# Fitting a minibinder to the helical face of an Hpt domain

How does a small protein cover a surface that is both greasy and charged? Nonpolar side chains benefit from being buried, while charged ones give up their water only at a price. The target here, an Hpt domain-containing protein from Siccirubricoccus, posed this problem with a mostly helical site where leucines and a phenylalanine lay among glutamates and other polar residues.

Target sequence: MSELLDQFLLEGRELIQQATDDLLALERHPGDAARLDGAFRAVHTLKGSVALFDLVPMERALHAAEDLLDAVRDGRRAAGQNVMDALLDLIGASEGWIEEIARTGGLPEDAPQHGRALEGRYARPWMAMRCRARRCPRRHPGPRGPNGCRG

Starting binder, 84 residues: PPPLRPNMSREERRAFMRELADEAERLRRSGLTGEDRRELFRSLVRAKQAEEEARRNPGRRPRFVREAEDFIRLARALRRRLAQ

In silico complex, binder last:
Amino acid sequence: MSELLDQFLLEGRELIQQATDDLLALERHPGDAARLDGAFRAVHTLKGSVALFDLVPMERALHAAEDLLDAVRDGRRAAGQNVMDALLDLIGASEGWIEEIARTGGLPEDAPQHGRALEGRYARPWMAMRCRARRCPRRHPGPRGPNGCRG
Amino acid sequence: PPPLRPNMSREERRAFMRELADEAERLRRSGLTGEDRRELFRSLVRAKQAEEEARRNPGRRPRFVREAEDFIRLARALRRRLAQ
């Protein structure tokens, strides 16, 4: 195992713990801008570290987490239960991959599929329920775009 | 290795990043302290982030040069300390 990989695992565990603590605190106090910023910085740094080793499934999960955190920071999404659950799921998957790398030297075989599933699950707004409730049978796509579902 | 410059190709930047990673490995084997290991690793990560940004946005190419130069400066300083 390379010396850089050892450092990645050490730093990665610290960053995961930091992000998790910030997210749990943010879950209790959704308006805490300092915790939101701390979680964003930890995820951003971890994503950079992951890119160094070409760990694509983990990079995907962290990119999705970073986008969600950025959306909350910019006021495009609320830090509600669905967003917080998504963030904790993404960070938890990353933690599991770090621990697998520590044990076996590599990602598990299902990591690419797991990363794509996480990306797909959390790349779309949960507002799909509103879009489905307004979904009309269409023979031809009208001028109805995704914006019509989200407003 | 090719000289560090803002108009490096994508493949040249990737090759340069491998050289930086190799230097980081050599320095760690030479007995860096825990804090120096962290500082070196984080500098390498910043250079990697800048390399990725340069790939997606050509206007960010000067940032890669700056971060890579910062890493080289840090590595040089650490090597001097280890030689004492």
């Amino acid at each position: 195992m390379s010396e850089l990989l050892d450092q990645f695992l050490l730093e990665g565990r610290e960053l995961i713990q930091q992000a998790t603590d910030d997210l749990l605190a943010l879950e209790r106090h959704p308006g805490d801008a300092a915790r939101l910023d701390g979680a964003f910085r930890a995820v951003h740094t971890l994503k950079g570290s992951v890119a160094l080793f070409d760990l694509v499934p983990m990079e995907r999960a962290l990119h999705a987490a970073e986008d969600l955190l950025d959306a909350v920071r910019d006021g495009r999404r609320a830090a509600g239960q669905n967003v917080m659950d998504a963030l904790l799921d993404l960070i938890g998957a990353s933690e599991g991959w770090i621990e697998e790398i520590a044990r076996t030297g590599g990602l598990p075989e299902d990591a690419p599929q797991h990363g794509r599933a996480l990306e797909g699950r959390y790349a779309r707004p949960w507002m799909a329920m509103r879009c489905r409730a307004r979904r009309c049978p269409r023979r031809h796509p009208g001028p109805r775009g995704p914006n019509g579902c989200r407003g | 290795p090719p000289p560090l410059r803002p108009n490096m190709s994508r493949e040249e930047r990737r090759a340069f990043m491998r050289e930086l990673a190799d230097e980081a490995e050599r320095l760690r084997r030479s007995g860096l302290t825990g804090e120096d290991r962290r500082e070196l690793f984080r500098s390498l990560v910043r250079a990697k982030q800048a390399e990725e940004e340069a790939r997606r946005n050509p206007g960010r190419r000067p940032r890669f040069v700056r971060e890579a130069e910062d890493f080289i400066r840090l590595a040089r300083a650490l090597r001097r300390r280890l030689a004492q």

Every structure and effect described here came from computation, and none was measured in an experiment.

In the starting model, the binder's first helix met the target's N-terminal end through Ala24, Glu25 and Arg28. Its second helix ran from the target's acidic Glu11 and Glu14 across to the stretch between target His44 and Leu52. Each variant changed the binder alone and was built on, and compared with, the best design so far.

## Glu25 to His and Arg42 to Ile

The variant combining Glu25 to His with Arg42 to Ile was predicted to perform far worse than the starting design. Glu25 had hydrogen-bonded to target Ser2 and the backbone of target Glu3 and Leu4, while Arg42, on the second helix, had formed a salt bridge with target Glu11. The variant could not be placed reliably on the target, so its contacts were unknown and neither change could be singled out. Both were dropped.

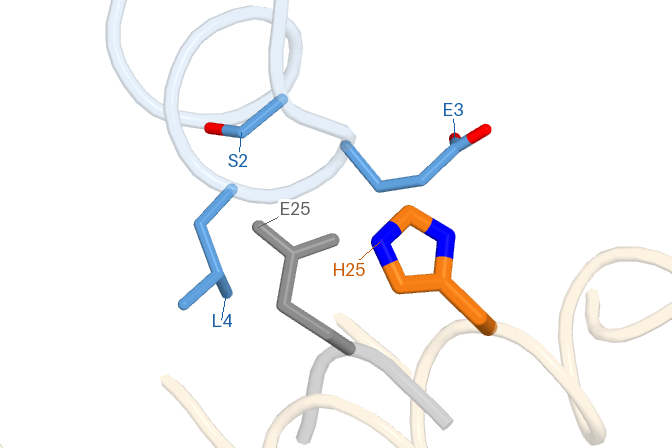
Glu25 to His, laid onto the earlier design's pose, with the old side chain in gray, the new one in orange and target Ser2, Glu3 and Leu4 in blue. Only one of the repeated predictions is pictured each time, with dashes for its possible hydrogen bonds; some don't hold up in repeat predictions, and the text doesn't count them.

## Val45 to Ile

Changing Val45 to Ile left a far weaker predicted binder. Val45, on the second helix, had rested against target Gly48 and Ser49. Glycine has no side chain, so a residue facing it comes right up against backbone, and one extra carbon may have been too much. With no trustworthy model of this complex, crowding remained an inference. Valine stayed.

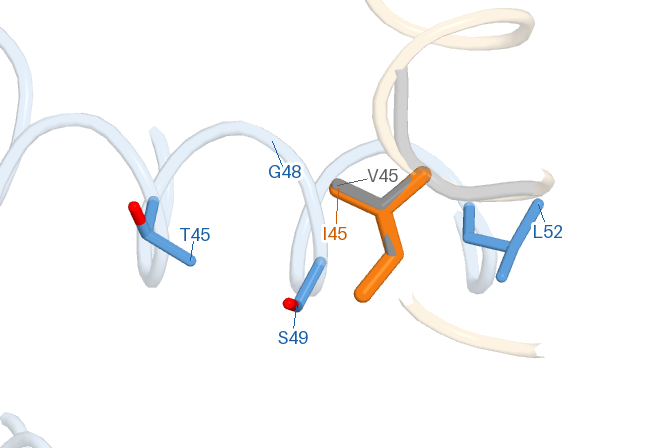
Val45 to Ile, superimposed on the earlier design's pose, with target Thr45, Gly48, Ser49 and Leu52.

## Ala21 to Ile

With Ala21 changed to Ile, the binder's predicted affinity rose. The alanine, on the first helix, had only grazed target Leu4, whereas isoleucine reached target Leu52. Binder Arg29 also came into contact with target Glu3. Covering more of a nonpolar leucine plausibly helped in this setting, and Ile21 was carried forward.

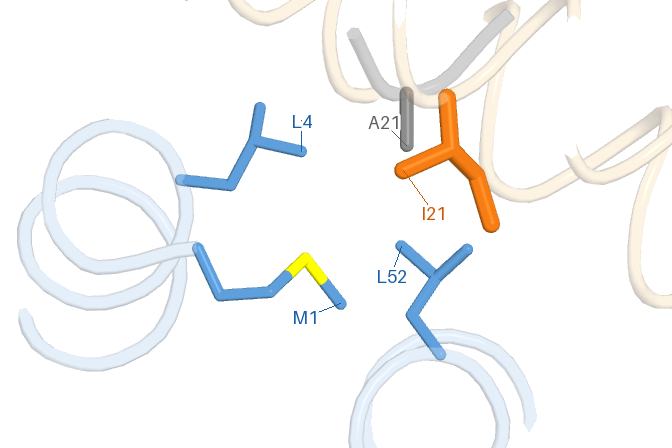
Ala21 to Ile, with target Met1, Leu4 and Leu52.

## Pro3 to Glu

In the Pro3 to Glu variant, modelled recognition of the target was about equal to that of the best design so far. This loop position made no lasting contact with the target as either residue, which probably explains why the added charge mattered little. Proline was retained.

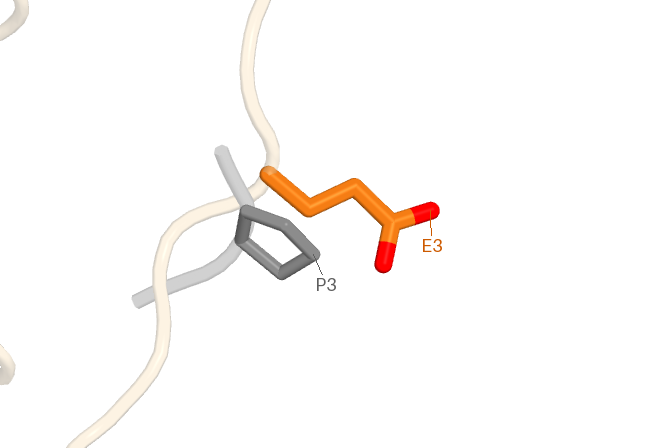
Pro3 to Glu, with no target residue near enough to draw.

## Lys48 to Gln and Gln49 to Ile

The joint effect of Lys48 to Gln and Gln49 to Ile on predicted binding was positive. On the second helix, Gln48 lay against target Ala51 and Leu52, as the lysine had. Ile49 gave up glutamine's hydrogen bonding to target His44 and instead nestled against that residue, while staying in touch with target Gly48.

Nonpolar contact may have served better than hydrogen bonds that compete with water, or removing the lysine's charge may have helped. Neither change was tested alone, and they were carried forward together.

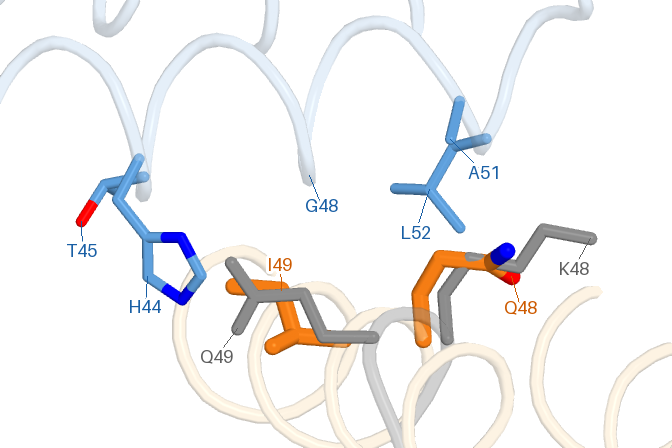
Lys48 to Gln and Gln49 to Ile, with target His44, Gly48, Ala51 and Leu52.

## Arg28 to Met

Changing Arg28 to Met made for a far better predicted binder. The arginine, on the first helix, had looked well employed: it formed a salt bridge with target Glu3 and hydrogen bonds to that residue's backbone and to target Gln7. Methionine could only lie against target Glu3, Leu4 and Gln7.

Its neighbours adjusted, however. Binder Arg37 gained a hydrogen bond to the backbone of target Glu3, and binder Glu25 recovered the backbone hydrogen bonds it had made in the starting design. Some packing was lost, that of binder Ala24 and Glu25 with target Leu4 and of binder Phe41 with target Phe53. A flexible, uncharged side chain seemingly filled this space well while letting nearby residues do the polar work. Met28 was carried forward.

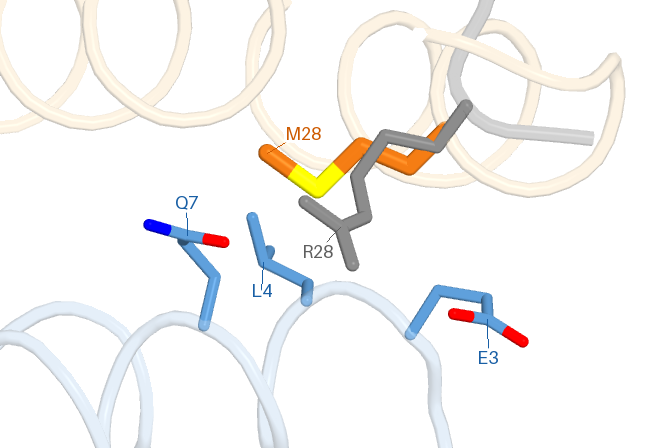
Arg28 to Met, with target Glu3, Leu4 and Gln7.

## Val45 to Leu

The Val45 to Leu variant was predicted to perform worse than the best design so far. Leucine still touched target Gly48 and Ser49, but binder Phe41 lost contact with target Ser49, and binder Ile49 with target Gly48. The larger side chain may have propped the helices apart, a reading that also fitted the earlier isoleucine result. Val45 was kept.

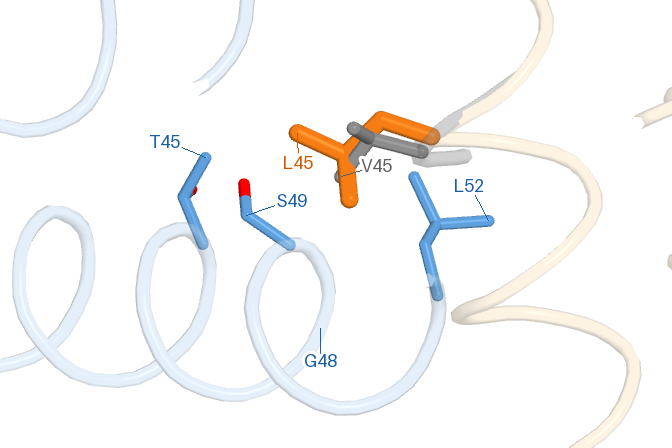
Val45 to Leu, with target Thr45, Gly48, Ser49 and Leu52.

## Ser30 to Ala

Changing Ser30 to Ala left a roughly equally good predicted binder. Alanine generally suits a helix better than serine does, but neither residue engaged the target steadily from this spot on the first helix. The change was not taken up.

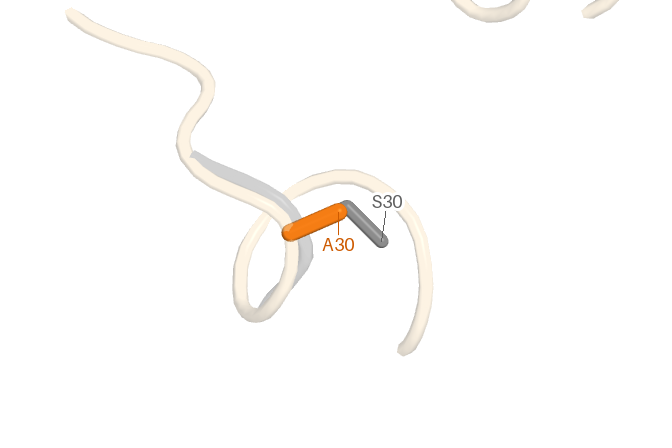
Ser30 to Ala, with no target residue within drawing distance.

## Arg42 to Asp

With Arg42 changed to Asp, computed affinity held about steady. The contacts did not explain this, since salt bridges to target Glu11 and Glu14 gave way to a negative charge near target Glu11. Exposed salt bridges can be worth little, and binder Arg38, which paired with the same glutamates, may have sufficed. The tolerance also cast suspicion on Glu25 to His in the earlier double change, without proving the case. Arg42 stayed.

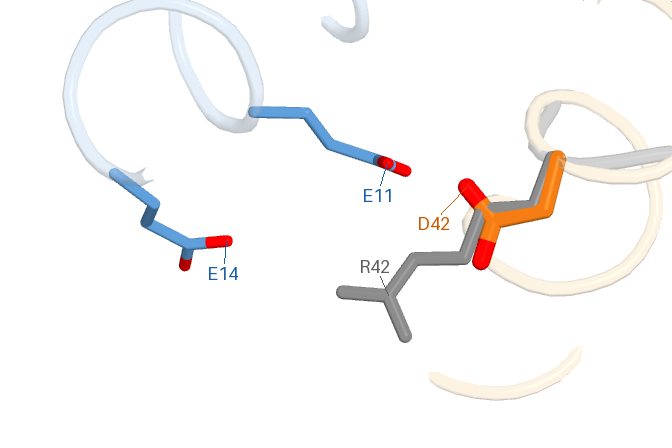
Arg42 to Asp, with target Glu11 and Glu14.

## Gln48 to Tyr

In the Gln48 to Tyr variant, predicted recognition was poorer than in the best design so far. Tyrosine kept the contacts with target Ala51 and Leu52 and even hydrogen-bonded to the alanine's backbone. Yet binder Phe41 traded target Leu4 and Leu52 for target Phe53, and binder Glu25 lost its hydrogen bond to target Ser2. Making room for the ring may have shifted the wider interface, at a cost exceeding the local gain. Gln48 remained.

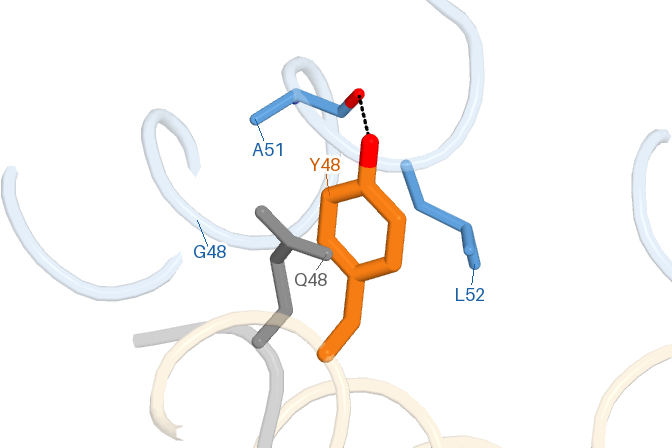
Gln48 to Tyr, with target Gly48, Ala51 and Leu52.

## Ile21 to Ala

The effect of returning Ile21 to Ala on predicted binding was roughly neutral. Contact with target Leu52 disappeared, and alanine again just brushed target Leu4. Isoleucine had helped earlier, so the intervening changes at binder positions 28, 48 and 49 may have made it dispensable. With no clear gain from reverting, Ile21 stayed.

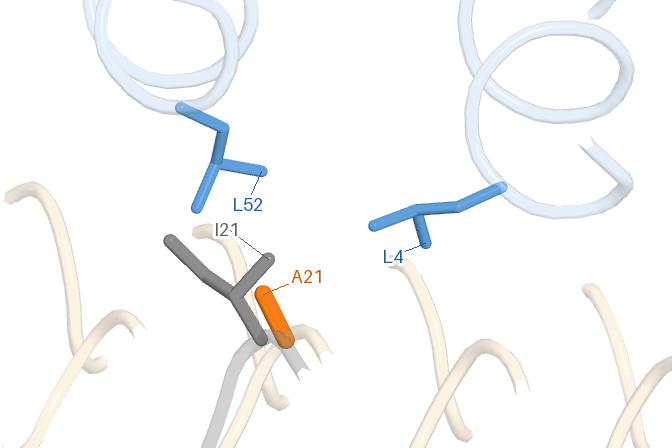
Ile21 to Ala, with target Leu4 and Leu52.

## Glu39 to Ala

Changing Glu39 to Ala made for an essentially unchanged binder in the predictions. Although it sat on the second helix beside binder Arg38, this position had no consistent target partner before or after, so there was presumably little to lose. Glutamate was retained.

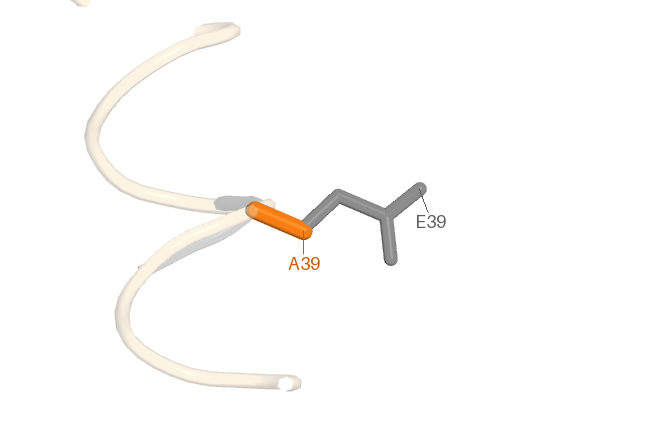
Glu39 to Ala, with no target residue close enough to show.

## Arg18 to Tyr and Leu44 to Gln

The variant pairing Arg18 to Tyr with Leu44 to Gln was predicted to perform far worse than the best design so far. Position 18, on the first helix, stayed out of steady contact either way. Leu44, on the second, had pressed against target Leu4 and Leu52, whereas glutamine scarcely reached the latter. Binder Phe41 picked up contact with target Phe53.

Putting a polar amide in a cluster of leucines seemed the likelier cause, though the paired changes left that unproven. Both were discarded.

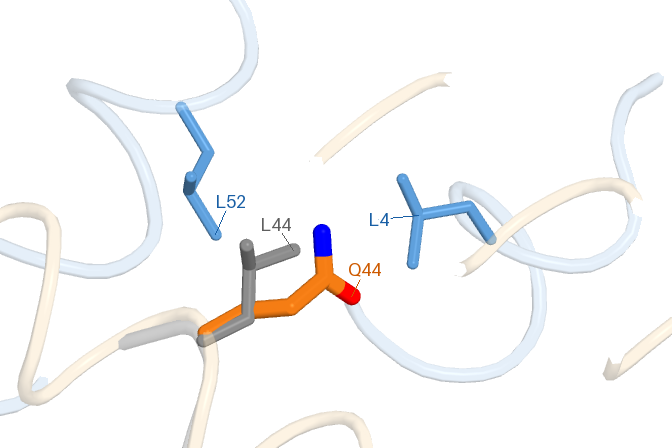
Leu44 to Gln, with target Leu4 and Leu52.

## Glu52 to Ser

Changing Glu52 to Ser left the binder about equally strong in the calculations. The glutamate, farther along the second helix, had only skimmed target Lys47, and serine found no steady partner. Those opposite charges had probably been too loosely associated to count for much. Glu52 stayed.

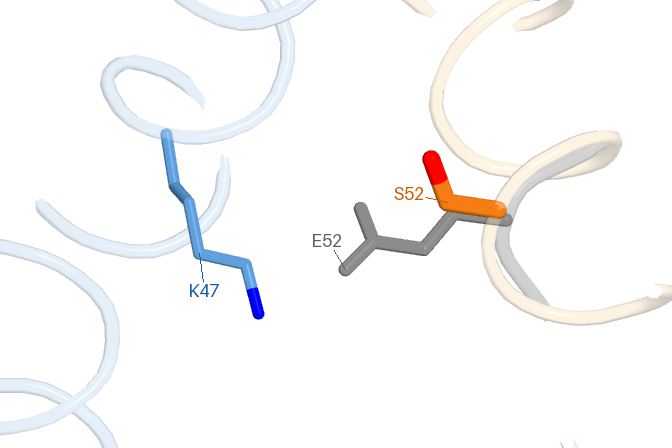
Glu52 to Ser, with target Lys47.

## Met17 to Val

With Met17 changed to Val, predicted affinity hardly moved. Methionine had made glancing contact with target Leu52 from the first helix, and the shorter valine lost it. Such a marginal touch apparently contributed little. The change was not kept.

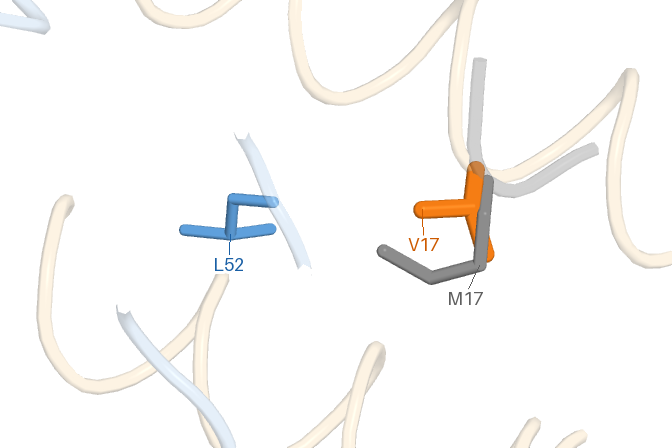
Met17 to Val, with target Leu52.

## Phe41 to Ile and Gln48 to Arg

In the variant with Phe41 to Ile and Gln48 to Arg, modelled recognition was far poorer than in the best design so far. From the second helix, Phe41 had spanned the site, touching target Leu4, Gln7, Phe8 and Glu11 on one side and target Ser49 and Leu52 on the other. Isoleucine held only the first group. Arg48 still lay against target Ala51 and Leu52, binder Arg37 gained packing with target Gln7, and binder Arg56 no longer sat near the like-charged target Lys47.

Losing the ring's reach was a plausible cause, but the new charge at binder position 48 could also have contributed. Neither change was kept.

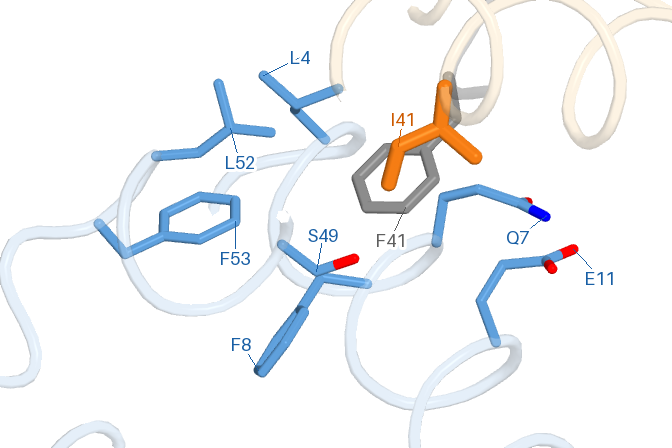
Phe41 to Ile, with target Leu4, Gln7, Phe8, Glu11, Ser49, Leu52 and Phe53.

## Arg38 to Ile and Leu44 to Trp

The combined effect of Arg38 to Ile and Leu44 to Trp on predicted binding was strongly negative. Arg38, on the second helix, had formed salt bridges with target Glu11 and Glu14, while isoleucine merely grazed target Gln7 and Glu11. Trp44 kept contact with target Leu52 but lost target Leu4. Binder Phe41 also let go of that leucine as binder Ile21 and Glu25 moved against it, and Glu25 parted from target Ser2.

Lost charge pairing, an oversized ring or both could have been responsible. The pair was dropped.

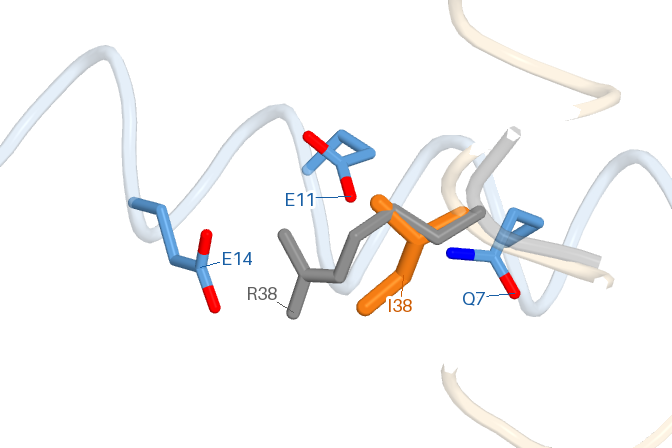
Arg38 to Ile, with target Gln7, Glu11 and Glu14.

## Arg37 to Glu

Changing Arg37 to Glu made for a worse predicted binder. From the second helix, arginine had formed a salt bridge with target Glu3 and hydrogen-bonded to its backbone and to target Gln7. Glutamate made only faint contact with that glutamine. Binder Glu25 also shifted onto target Leu4, losing its packing with target Ser2 and its hydrogen bond to the backbone of target Glu3.

A carboxylate cannot donate hydrogen bonds and would repel target Glu3, which probably accounted for the decline. Arg37 stayed.

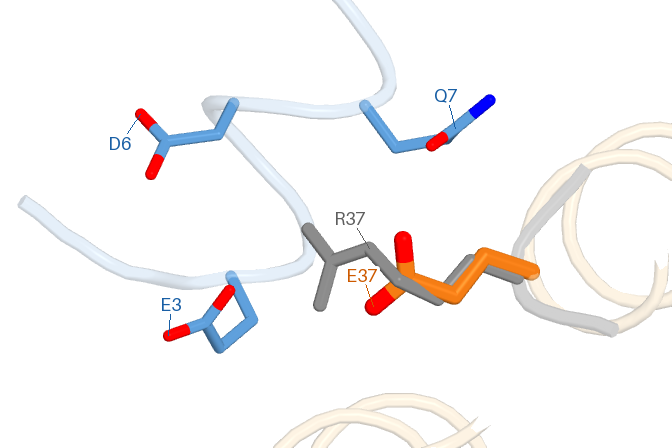
Arg37 to Glu, with target Glu3, Asp6 and Gln7.

## Ser9 to Thr

The Ser9 to Thr variant was predicted to perform on par with the best design so far. It added a methyl group at a loop position that had no regular contact with the target in either form. Serine was retained.

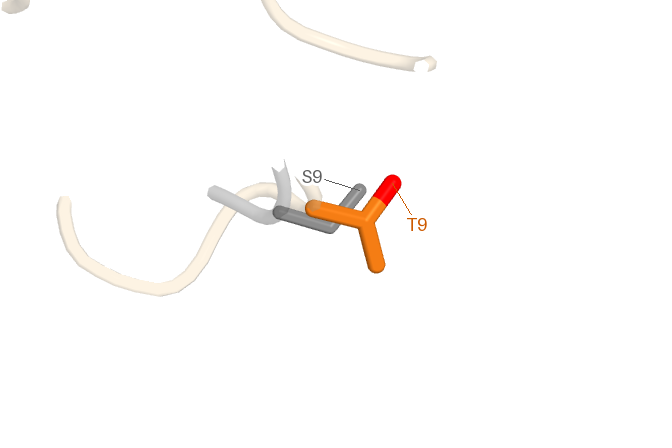
Ser9 to Thr, with no target residue near enough to appear.

## The resulting design

The best design overall carried Ala21 to Ile, Arg28 to Met, Lys48 to Gln and Gln49 to Ile. It was predicted to bind far better than the starting design, and its interface was modelled with confidence.

Final sequence: PPPLRPNMSREERRAFMRELIDEAERLMRSGLTGEDRRELFRSLVRAQIAEEEARRNPGRRPRFVREAEDFIRLARALRRRLAQ

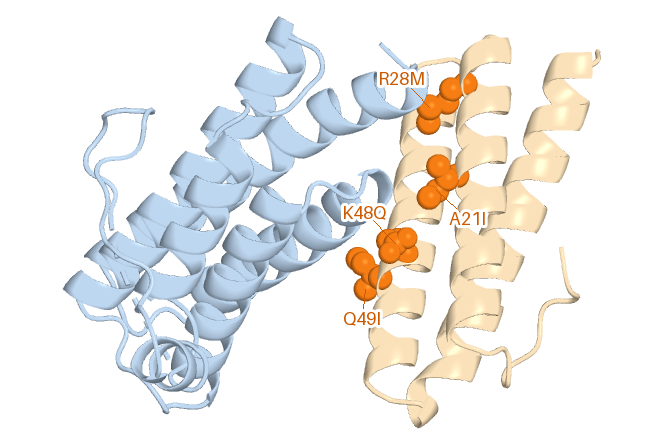
The whole final complex, with the target in pale blue, the binder in pale orange and the side chains that differ from the start as orange spheres.

## What this target wants from a binder

The predictions favored a closely fitted nonpolar centre. On the binder, that meant an aromatic Phe41 spanning the site, Leu44 against target Leu4 and Leu52, and a compact Val45 over target Gly48 and Ser49. The evidence for valine was the most direct, since Phe41 and Leu44 were only ever replaced alongside other changes.

Around that centre, they favored methionine over arginine at binder position 28, and Gln48 with Ile49 as a pair. Binder Ile21 helped early but later proved optional. Facing the target's acidic helix, the preferred design had a positive hydrogen-bond donor in Arg37. Binder Arg38, paired with target Glu11 and Glu14, and binder Glu25, accepting hydrogen bonds at the target's N-terminal end, also looked worth preserving, though neither was tested alone. Binder Arg42 tolerated charge reversal, and single changes at binder positions 3, 9, 17, 30, 39 and 52 made little difference.

The predictions argued against extra bulk at binder position 45, tyrosine at 48 and a negative charge at 37. Less directly, they also disfavored removing the ring at 41 or placing a polar or very large side chain at 44.